Mutational analysis of a helical minibinder against a MaoC-like domain protein

The starting design is a 75-residue minibinder that lays two helices across the strands and adjoining loops of its target, a MaoC-like domain protein from Burkholderiales. Every structure and every verdict on binding here comes from prediction rather than measurement.

Target sequence: MAAASCYFEELVEGEIFRSPTRTIAECDLYAFAGLTGDLTDFHISTEAAKASVFGQRPAHGMLLVSLANGLYNRIGVTDETGMALAGIEWRFLSPGFIGDTVHLIVSVEKKRELDTPDRGLVFWNARLCNQRGETVCSGRMIRMVRRRPPQISQTGGGSS

Starting design: SNMTLEELDELEALLLAEWEKAKAELHAVEEEFDDLVANGKASEKIARDYFEKNERMYNYIADLFSQLIEVSKAK

Backbone model:
Amino acid sequence: MAAASCYFEELVEGEIFRSPTRTIAECDLYAFAGLTGDLTDFHISTEAAKASVFGQRPAHGMLLVSLANGLYNRIGVTDETGMALAGIEWRFLSPGFIGDTVHLIVSVEKKRELDTPDRGLVFWNARLCNQRGETVCSGRMIRMVRRRPPQISQTGGGSS
Amino acid sequence: SNMTLEELDELEALLLAEWEKAKAELHAVEEEFDDLVANGKASEKIARDYFEKNERMYNYIADLFSQLIEVSKAK
């Protein structure tokens, strides 16, 4: 649980992290619909969902993205070093249904140094997987992560 | 589009079959990778190769999924 938080320099391309699991609940769909105003019928009407190709209510795509971000945070890998989610690129492969249990697998795709010396960008490959090992959605999370502060020699003034 | 309900049904069936086939192919690859991860045998190179290799399949499946949803809504 308490994986040490990593600075930008400590994240290695290809390194893999796995989140805890989380079950998609009916209340999640209604809370998300109410909060966001995305009241598209097949997410919130069982009869509309029955008429669809999937036969039951799927989670909103954006709810899945939000759950993935929450699961990333539960890994803890950048809890003390993460500065911002700078971007996402995401695609949806299959529905996430009420009752599905999901977890996130992320891996460092690449890193980019910035002109600002206290931070860099980490490009995370990400896949949200269900209890059957199937990828529900996948993409890239671009996160700004602190660089380790430079060591500054203290000249003669070591009291404080 | 001016597709009839019958034409939409046929397209839906074709998309569904191809989508299921593509998902099954991806699942087999991902299951192998997930076993390596679970056993501590996925090196950094294996992980990079896995995500790079699957990028085309992810995009293909996502395109099929998007089309399937569009056809379902049009009916």

The binder's Trp19 and Phe65 rest against target loop residues Phe54, Ser94 and Pro95. Over the strands, binder Phe51 lies on target Ser107, Asn125 and Arg127. The binder's Glu30 and Asp34 form salt bridges with target Arg127, and its Glu55 with target Arg91 and Arg140. Each round mutates the best binder so far, called the template.

1. With lysine in place of Glu44, in the second helix, the modelled interface improves. The glutamate touches only target Gly14, whereas the lysine also reaches Val12 and Glu15. A positive side chain probably suits this acidic stretch better than a negative one. The mutant becomes the template.

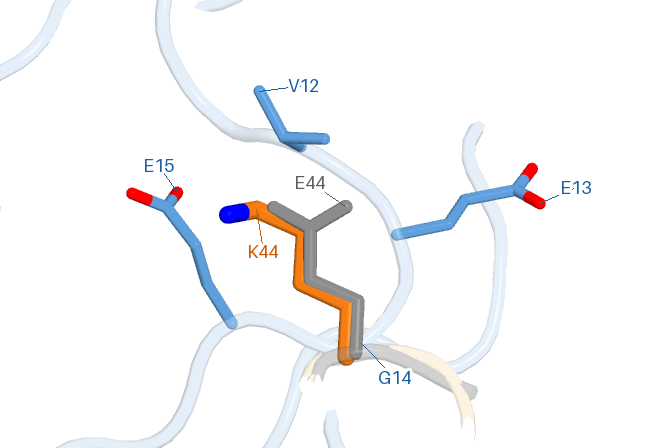
Lysine (orange) in place of Glu44 (gray), with target Val12, Glu13, Gly14 and Glu15 (blue). Here and below, any dashes link polar atoms that lie close in one sampled model; the text counts only contacts that most of the models share.

2. Histidine in place of Asn54, arginine in place of Tyr58 and glutamine in place of Glu70 are together computed to be favorable. His54 grazes target Asn125, Arg127 and Ser138, where the asparagine has no lasting contact. Arg58 keeps target Leu93 and Ser138 and trades Arg91 for Gly139, but approaches the like-charged Arg140. Binder position 70 stays off the interface. Elsewhere, binder Asp34 gains a salt bridge to target Arg18 and binder Phe51 packs more broadly, while Lys44 loses its earlier contacts. No mutation can be credited alone, and all three are carried forward.

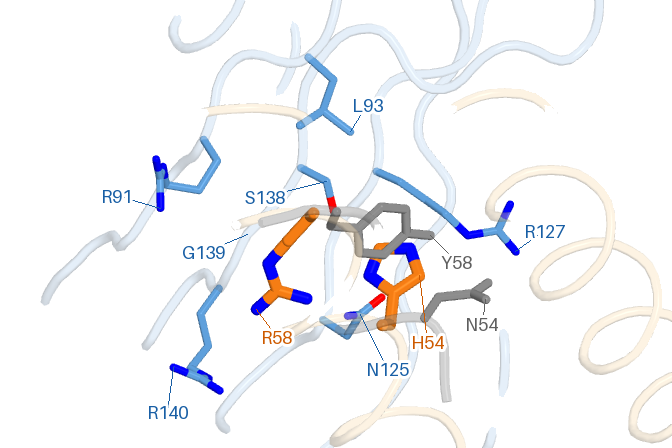
Arginine in place of Tyr58 and histidine in place of Asn54, with target Leu93, Asn125, Ser138 and Arg140.

3. Glycine in place of His27, leucine in place of Phe51 and lysine in place of Ala62 are predicted to be severely damaging. Gly27 gives up a hydrogen bond to the backbone of target Gly133, and the smaller Leu51 no longer reaches target Gly14, Ser107 or Val108. Lys62 sets a positive charge beside target Arg91. Lost packing and repulsion may both contribute, and the template stands.

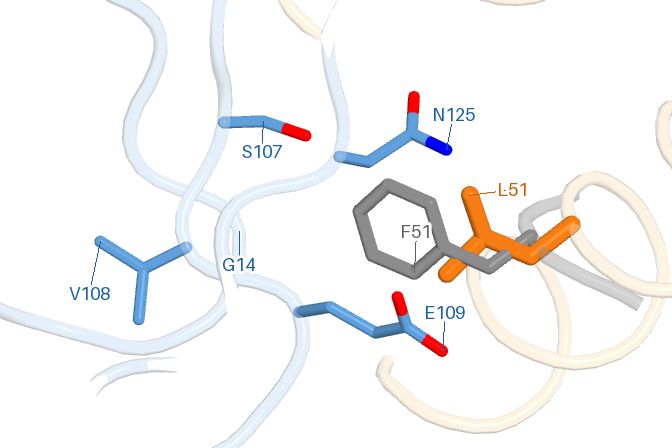
Leucine in place of Phe51, with target Gly14, Ser107, Val108, Glu109 and Asn125.

4. With isoleucine in place of Leu16, serine in place of Glu30 and leucine in place of Tyr50, the modelled interface deteriorates. Ser30 still touches target Arg127 but lacks the salt bridge to it and the hydrogen bond to target Thr135. Ile16 leaves target Val53, and Leu50 loses a faint contact with Arg127. The missing carboxylate is a plausible cause, though not an isolated one. The set is dropped.

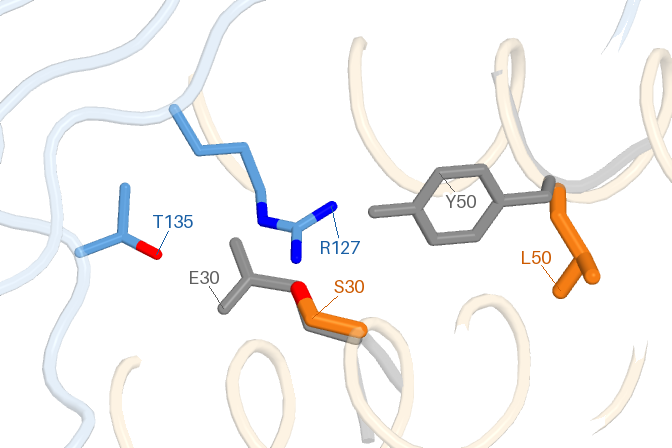
Serine in place of Glu30 and leucine in place of Tyr50, with target Arg127 and Thr135.

5. Leucine in place of Ala62 is computed to be unfavorable and is not kept. Both side chains lie against target Arg91, but with leucine the neighboring binder Asp63 loses its salt bridge to that arginine. The added bulk may crowd Arg91, which suggests that this position suits a small residue.

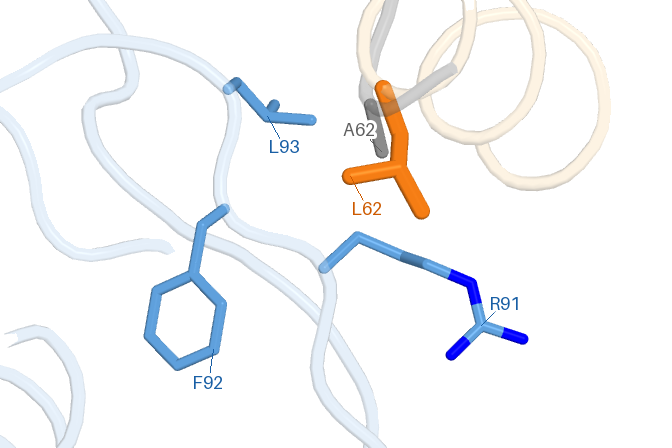
Leucine in place of Ala62, with target Arg91, Phe92 and Leu93.

6. Asparagine in place of His27, aspartate in place of Glu30 and asparagine in place of Glu55 are predicted to be tolerated, without displacing the template. Asp30 preserves the bonds to target Arg127 and Thr135, so a shorter acid appears sufficient. Asn27 loses the hydrogen bond to target Gly133. Asn55 forfeits the salt bridge to target Arg140, but hydrogen-bonds to target Asn125 and removes a negative charge from beside Glu109, which may compensate.

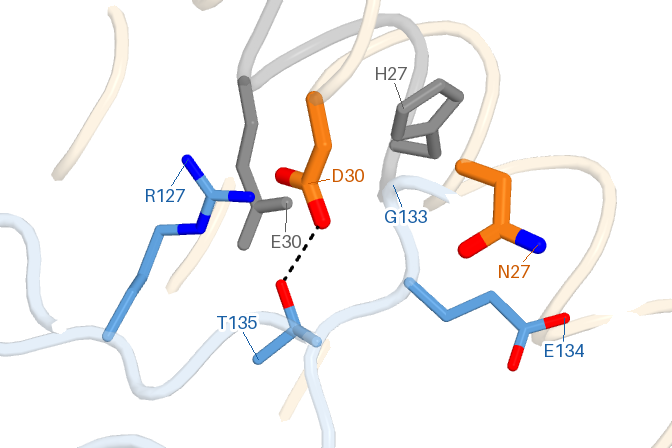
Aspartate in place of Glu30 and asparagine in place of His27, with target Arg127, Gly133, Glu134 and Thr135.

7. Given tryptophan in place of Asp34, glutamine in place of Phe51 and leucine in place of Asp63, the modelled interface deteriorates sharply. Trp34 exchanges salt bridges with target Arg18 and Arg127 for packing against Ile16 and Ile105, and Leu63 cannot pair with target Arg91. Gln51 hydrogen-bonds to target Asn125 but loses the rest of the ring's footprint. The new contacts apparently cannot repay these combined losses, and none of the mutations is retained.

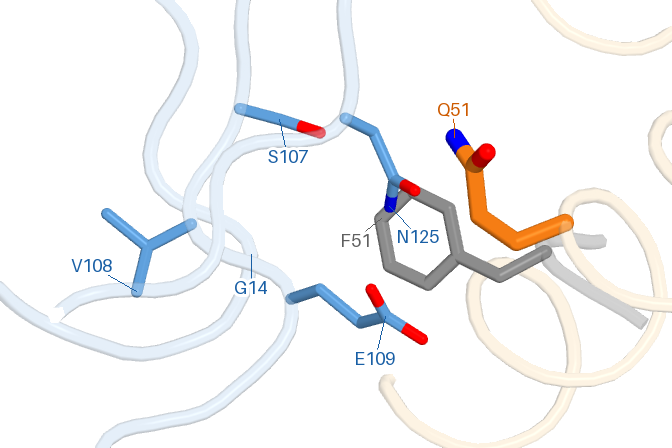
Glutamine in place of Phe51, with target Gly14, Ser107, Val108, Glu109 and Asn125.

8. Leucine in place of Glu12 is computed to be neutral, so the template stays. The leucine only brushes target Val53, on which the glutamate rests, and binder Ser72 loses its hydrogen bond to the Val53 backbone. Neither contact seems decisive.

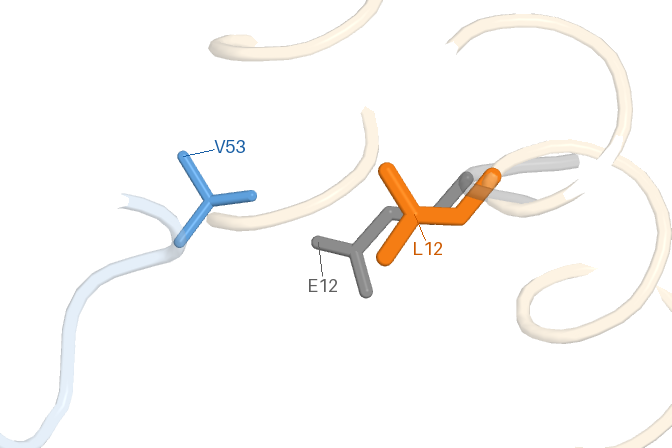
Leucine in place of Glu12, with target Val53.

9. The combination of leucine in place of Val37, glutamine in place of Glu55 and aspartate in place of Ser72 is predicted to be damaging and is discarded. Leu37 still meets target Ile16, while Asp72 keeps the hydrogen bond to target Val53 and adds contact with Ser52. Gln55 loses the salt bridge to target Arg140 without the hydrogen bond that asparagine gains there. Binder Phe33 and Asp63 also disengage from target Ile16 and Arg91, respectively, so the cause may be shared.

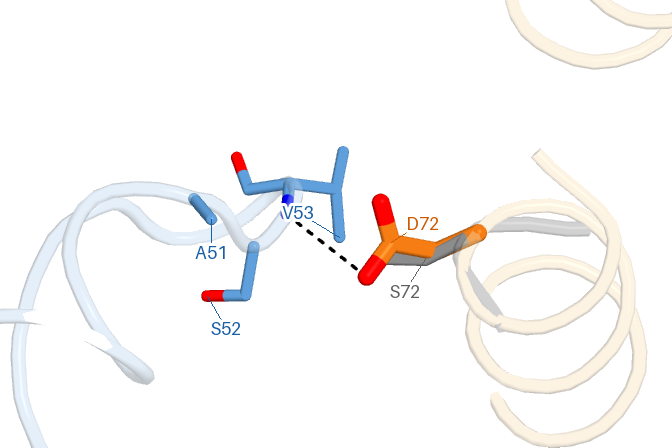
Aspartate in place of Ser72, with target Ala51, Ser52 and Val53.

10. Glutamine in place of Lys44 leaves the modelled interface about level, and the lysine remains. In the template it lies against target Glu13, which glutamine scarcely reaches. The gain in round 1 may therefore owe more to removing an acid than to adding a base. The salt bridge from binder Asp63 to target Arg91 also disappears, so its loss alone is unlikely to explain round 5.

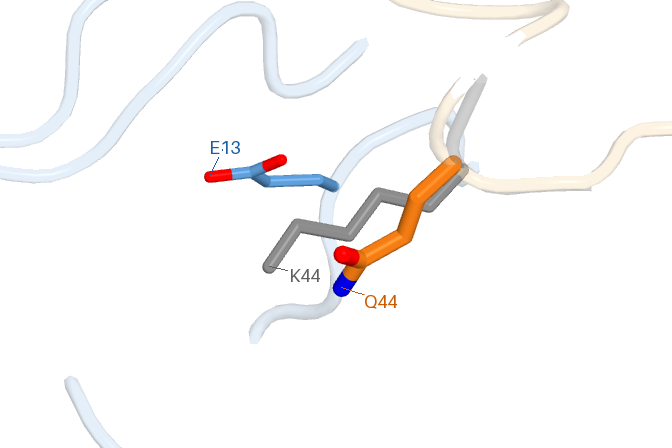
Glutamine in place of Lys44, with target Glu13.

11. Lysine in place of His27, arginine in place of His54 and aspartate in place of Glu55 are computed to be strongly unfavorable. Lys27 hydrogen-bonds to the target backbone at Arg132 instead of Gly133, and Arg54 to target Asn125. Asp55, however, falls short of target Arg140, and the first helix loses contacts with target Ile16 and Arg18. Adding positive charge to face an arginine-rich surface may compound these losses. The template is unchanged.

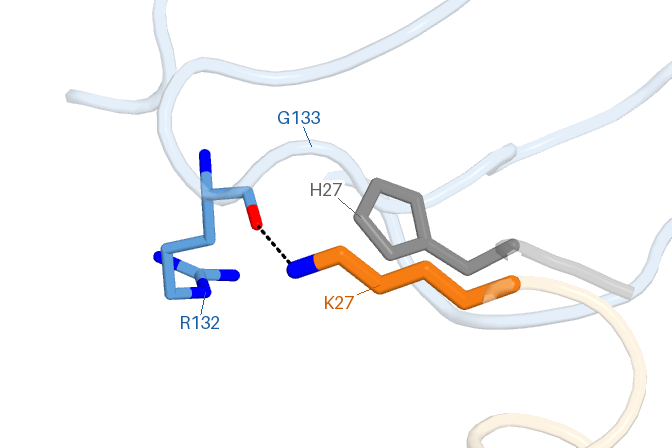
Lysine in place of His27, with target Arg132 and Gly133.

12. Tyrosine in place of Ser72 is predicted to be tolerated, but is not adopted. The hydrogen bond moves from the backbone of target Val53 to that of Ser52, and the tyrosine leans on both. This edge of the interface seems to have room for a large side chain without rewarding it.

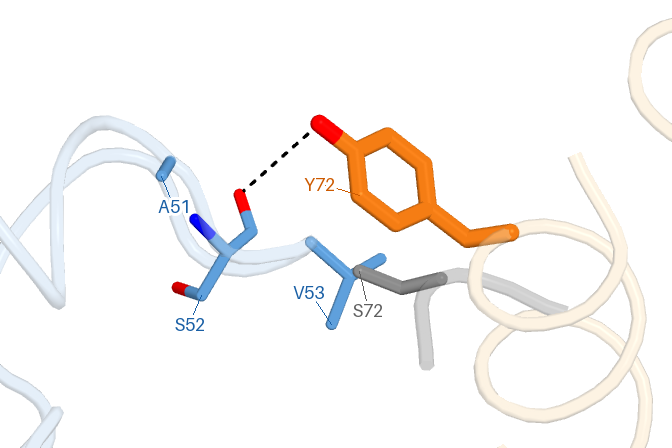
Tyrosine in place of Ser72, with target Ala51, Ser52 and Val53.

13. With phenylalanine in place of Leu26, the modelled interface is much as before. The ring settles against target Leu93 and Thr135, which leucine only skims, and binder His54 gains a hydrogen bond to target Asn125. The contacts do not explain the lack of benefit, and Leu26 stays.

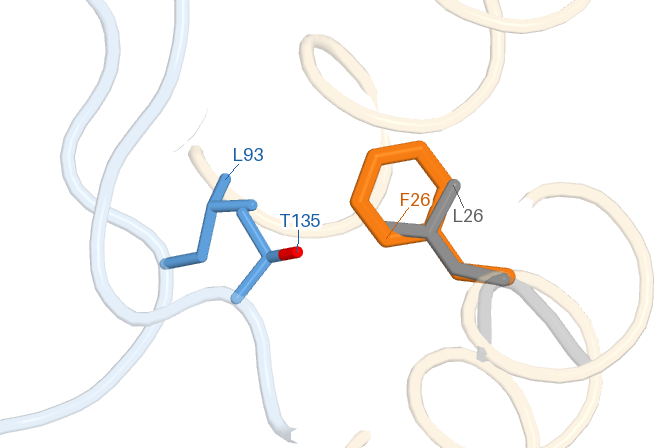
Phenylalanine in place of Leu26, with target Leu93 and Thr135.

14. Threonine in place of His27 is computed to make little difference and is not carried forward. It loses the hydrogen bond to target Gly133 and touches that residue and Glu134 only lightly. As in round 6, the bond appears dispensable.

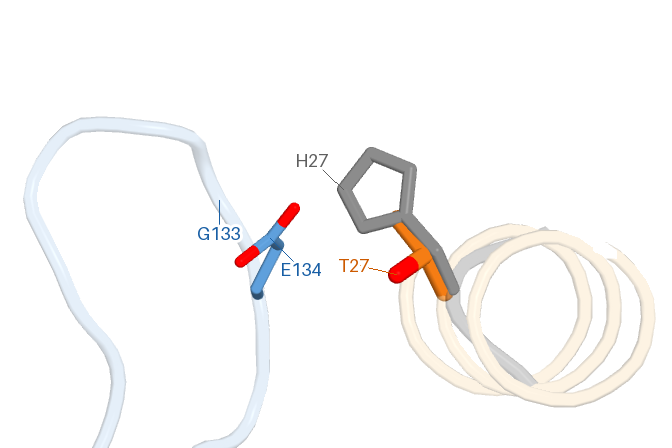
Threonine in place of His27, with target Gly133 and Glu134.

15. With asparagine in place of Asp34, glutamate in place of Arg58 and isoleucine in place of Leu68, the modelled interface deteriorates. Neutral Asn34 cannot form the salt bridges to target Arg18 and Arg127. Glu58 retains target Leu93 and hydrogen-bonds to Ser138 but leaves Gly139, while Ile68 sits more firmly on target Val53. Losing the acid at position 34 is a reasonable explanation, consistent with round 7, although reduced packing at 58 may also count. The set is rejected.

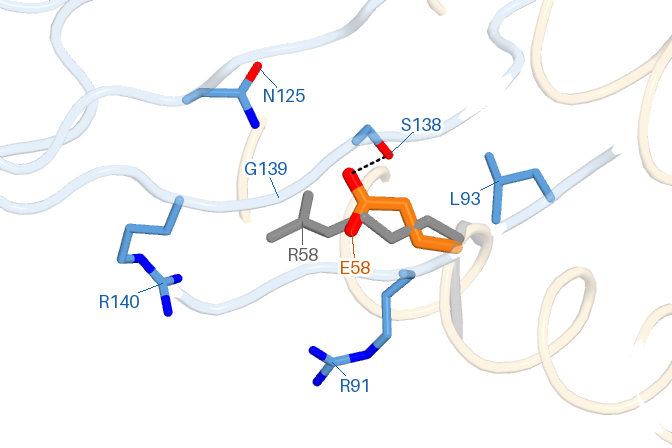
Glutamate in place of Arg58, with target Arg91, Leu93, Ser138, Gly139 and Arg140.

16. Tyrosine in place of Arg58, a return to the starting residue, is predicted to be tolerated, and the template holds. The ring covers target Leu93, Ser138 and Gly139, regains Arg91 and removes the like charge near Arg140. Arginine thus seems unnecessary for the gain in round 2. Binder His54, which here hydrogen-bonds to target Asn125, is a candidate source, but is never separated from Gln70.

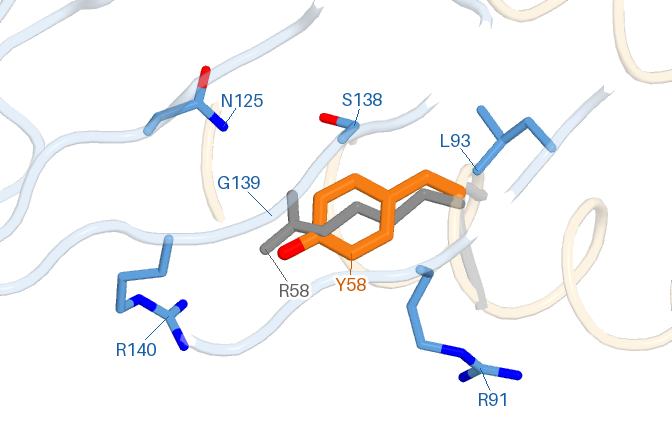
Tyrosine in place of Arg58, with target Arg91, Leu93, Ser138, Gly139 and Arg140.

17. Together, tyrosine in place of Phe33, leucine in place of Tyr50 and proline in place of Glu55 are predicted to be highly damaging. Tyr33 still rests on target Ile16, but Leu50 and Pro55 make no lasting contact, and the salt bridge to target Arg140 is gone. Proline lacks a backbone amide hydrogen and may distort the second helix, which would fit the reduced packing of binder Phe51 and Arg58. None is kept.

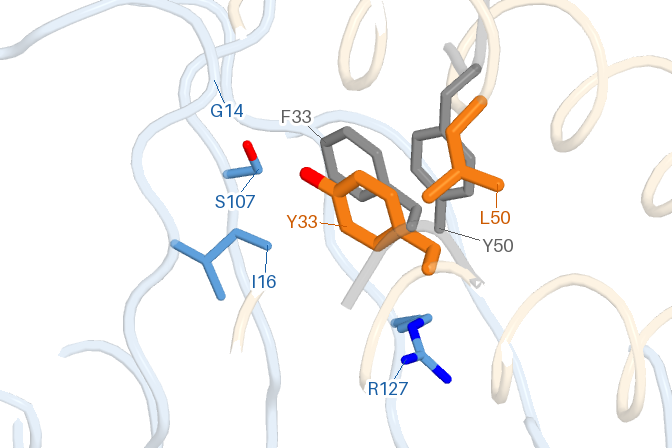
Tyrosine in place of Phe33 and leucine in place of Tyr50, with target Gly14, Ile16, Ser107 and Arg127.

18. Threonine in place of Ser72 is computed to be neutral, and the serine stays. Packing shifts from target Val53 to Ser52, while the hydrogen bond to the Val53 backbone persists, as expected of a side chain that keeps its hydroxyl.

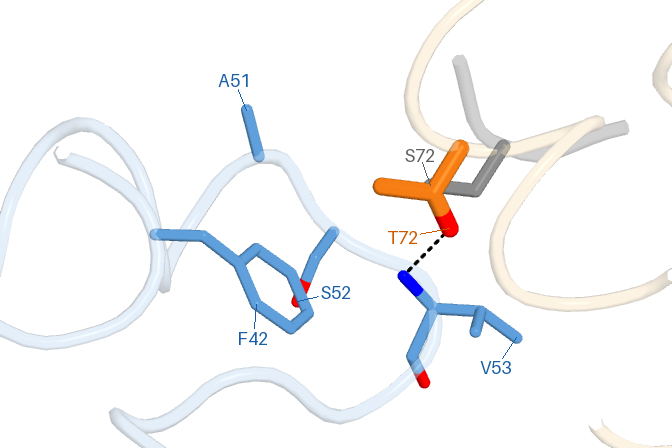
Threonine in place of Ser72, with target Phe42, Ala51, Ser52 and Val53.

The best design overall is the template from round 2, carrying Lys44, His54, Arg58 and Gln70. Its interface is predicted with confidence and is computed to be far more favorable than that of the starting design.

Final design: SNMTLEELDELEALLLAEWEKAKAELHAVEEEFDDLVANGKASKKIARDYFEKHERMRNYIADLFSQLIQVSKAK

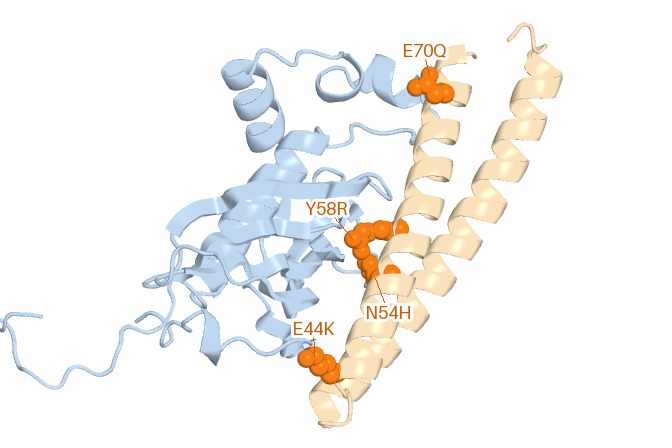
The final complex, with the target pale blue, the binder pale orange and the side chains that differ from the start as orange spheres.

The predictions favor a binder that answers this target's arginines with acids and covers its exposed surface with aromatic rings. On the binder, that means glutamate or aspartate at 30, aspartate at 34 and phenylalanine at 51, although the evidence comes from combined mutations. Position 55 appears to need a side chain that makes a polar bond, as glutamate and asparagine do. Binder Trp19 and Phe65 cover the target's Phe54 and Pro95 in both the starting and final models, but are never varied. Position 44 suits lysine or glutamine, 58 a large side chain such as arginine or tyrosine, and 62 a small one; His54 is worth keeping. Positions 12, 26, 27 and 72 accept some variation without gain. The predictions argue against an acid at 44 and bulk at 62 and, less directly, against proline within the second helix, a smaller residue at 51 or removal of the acids facing target Arg127.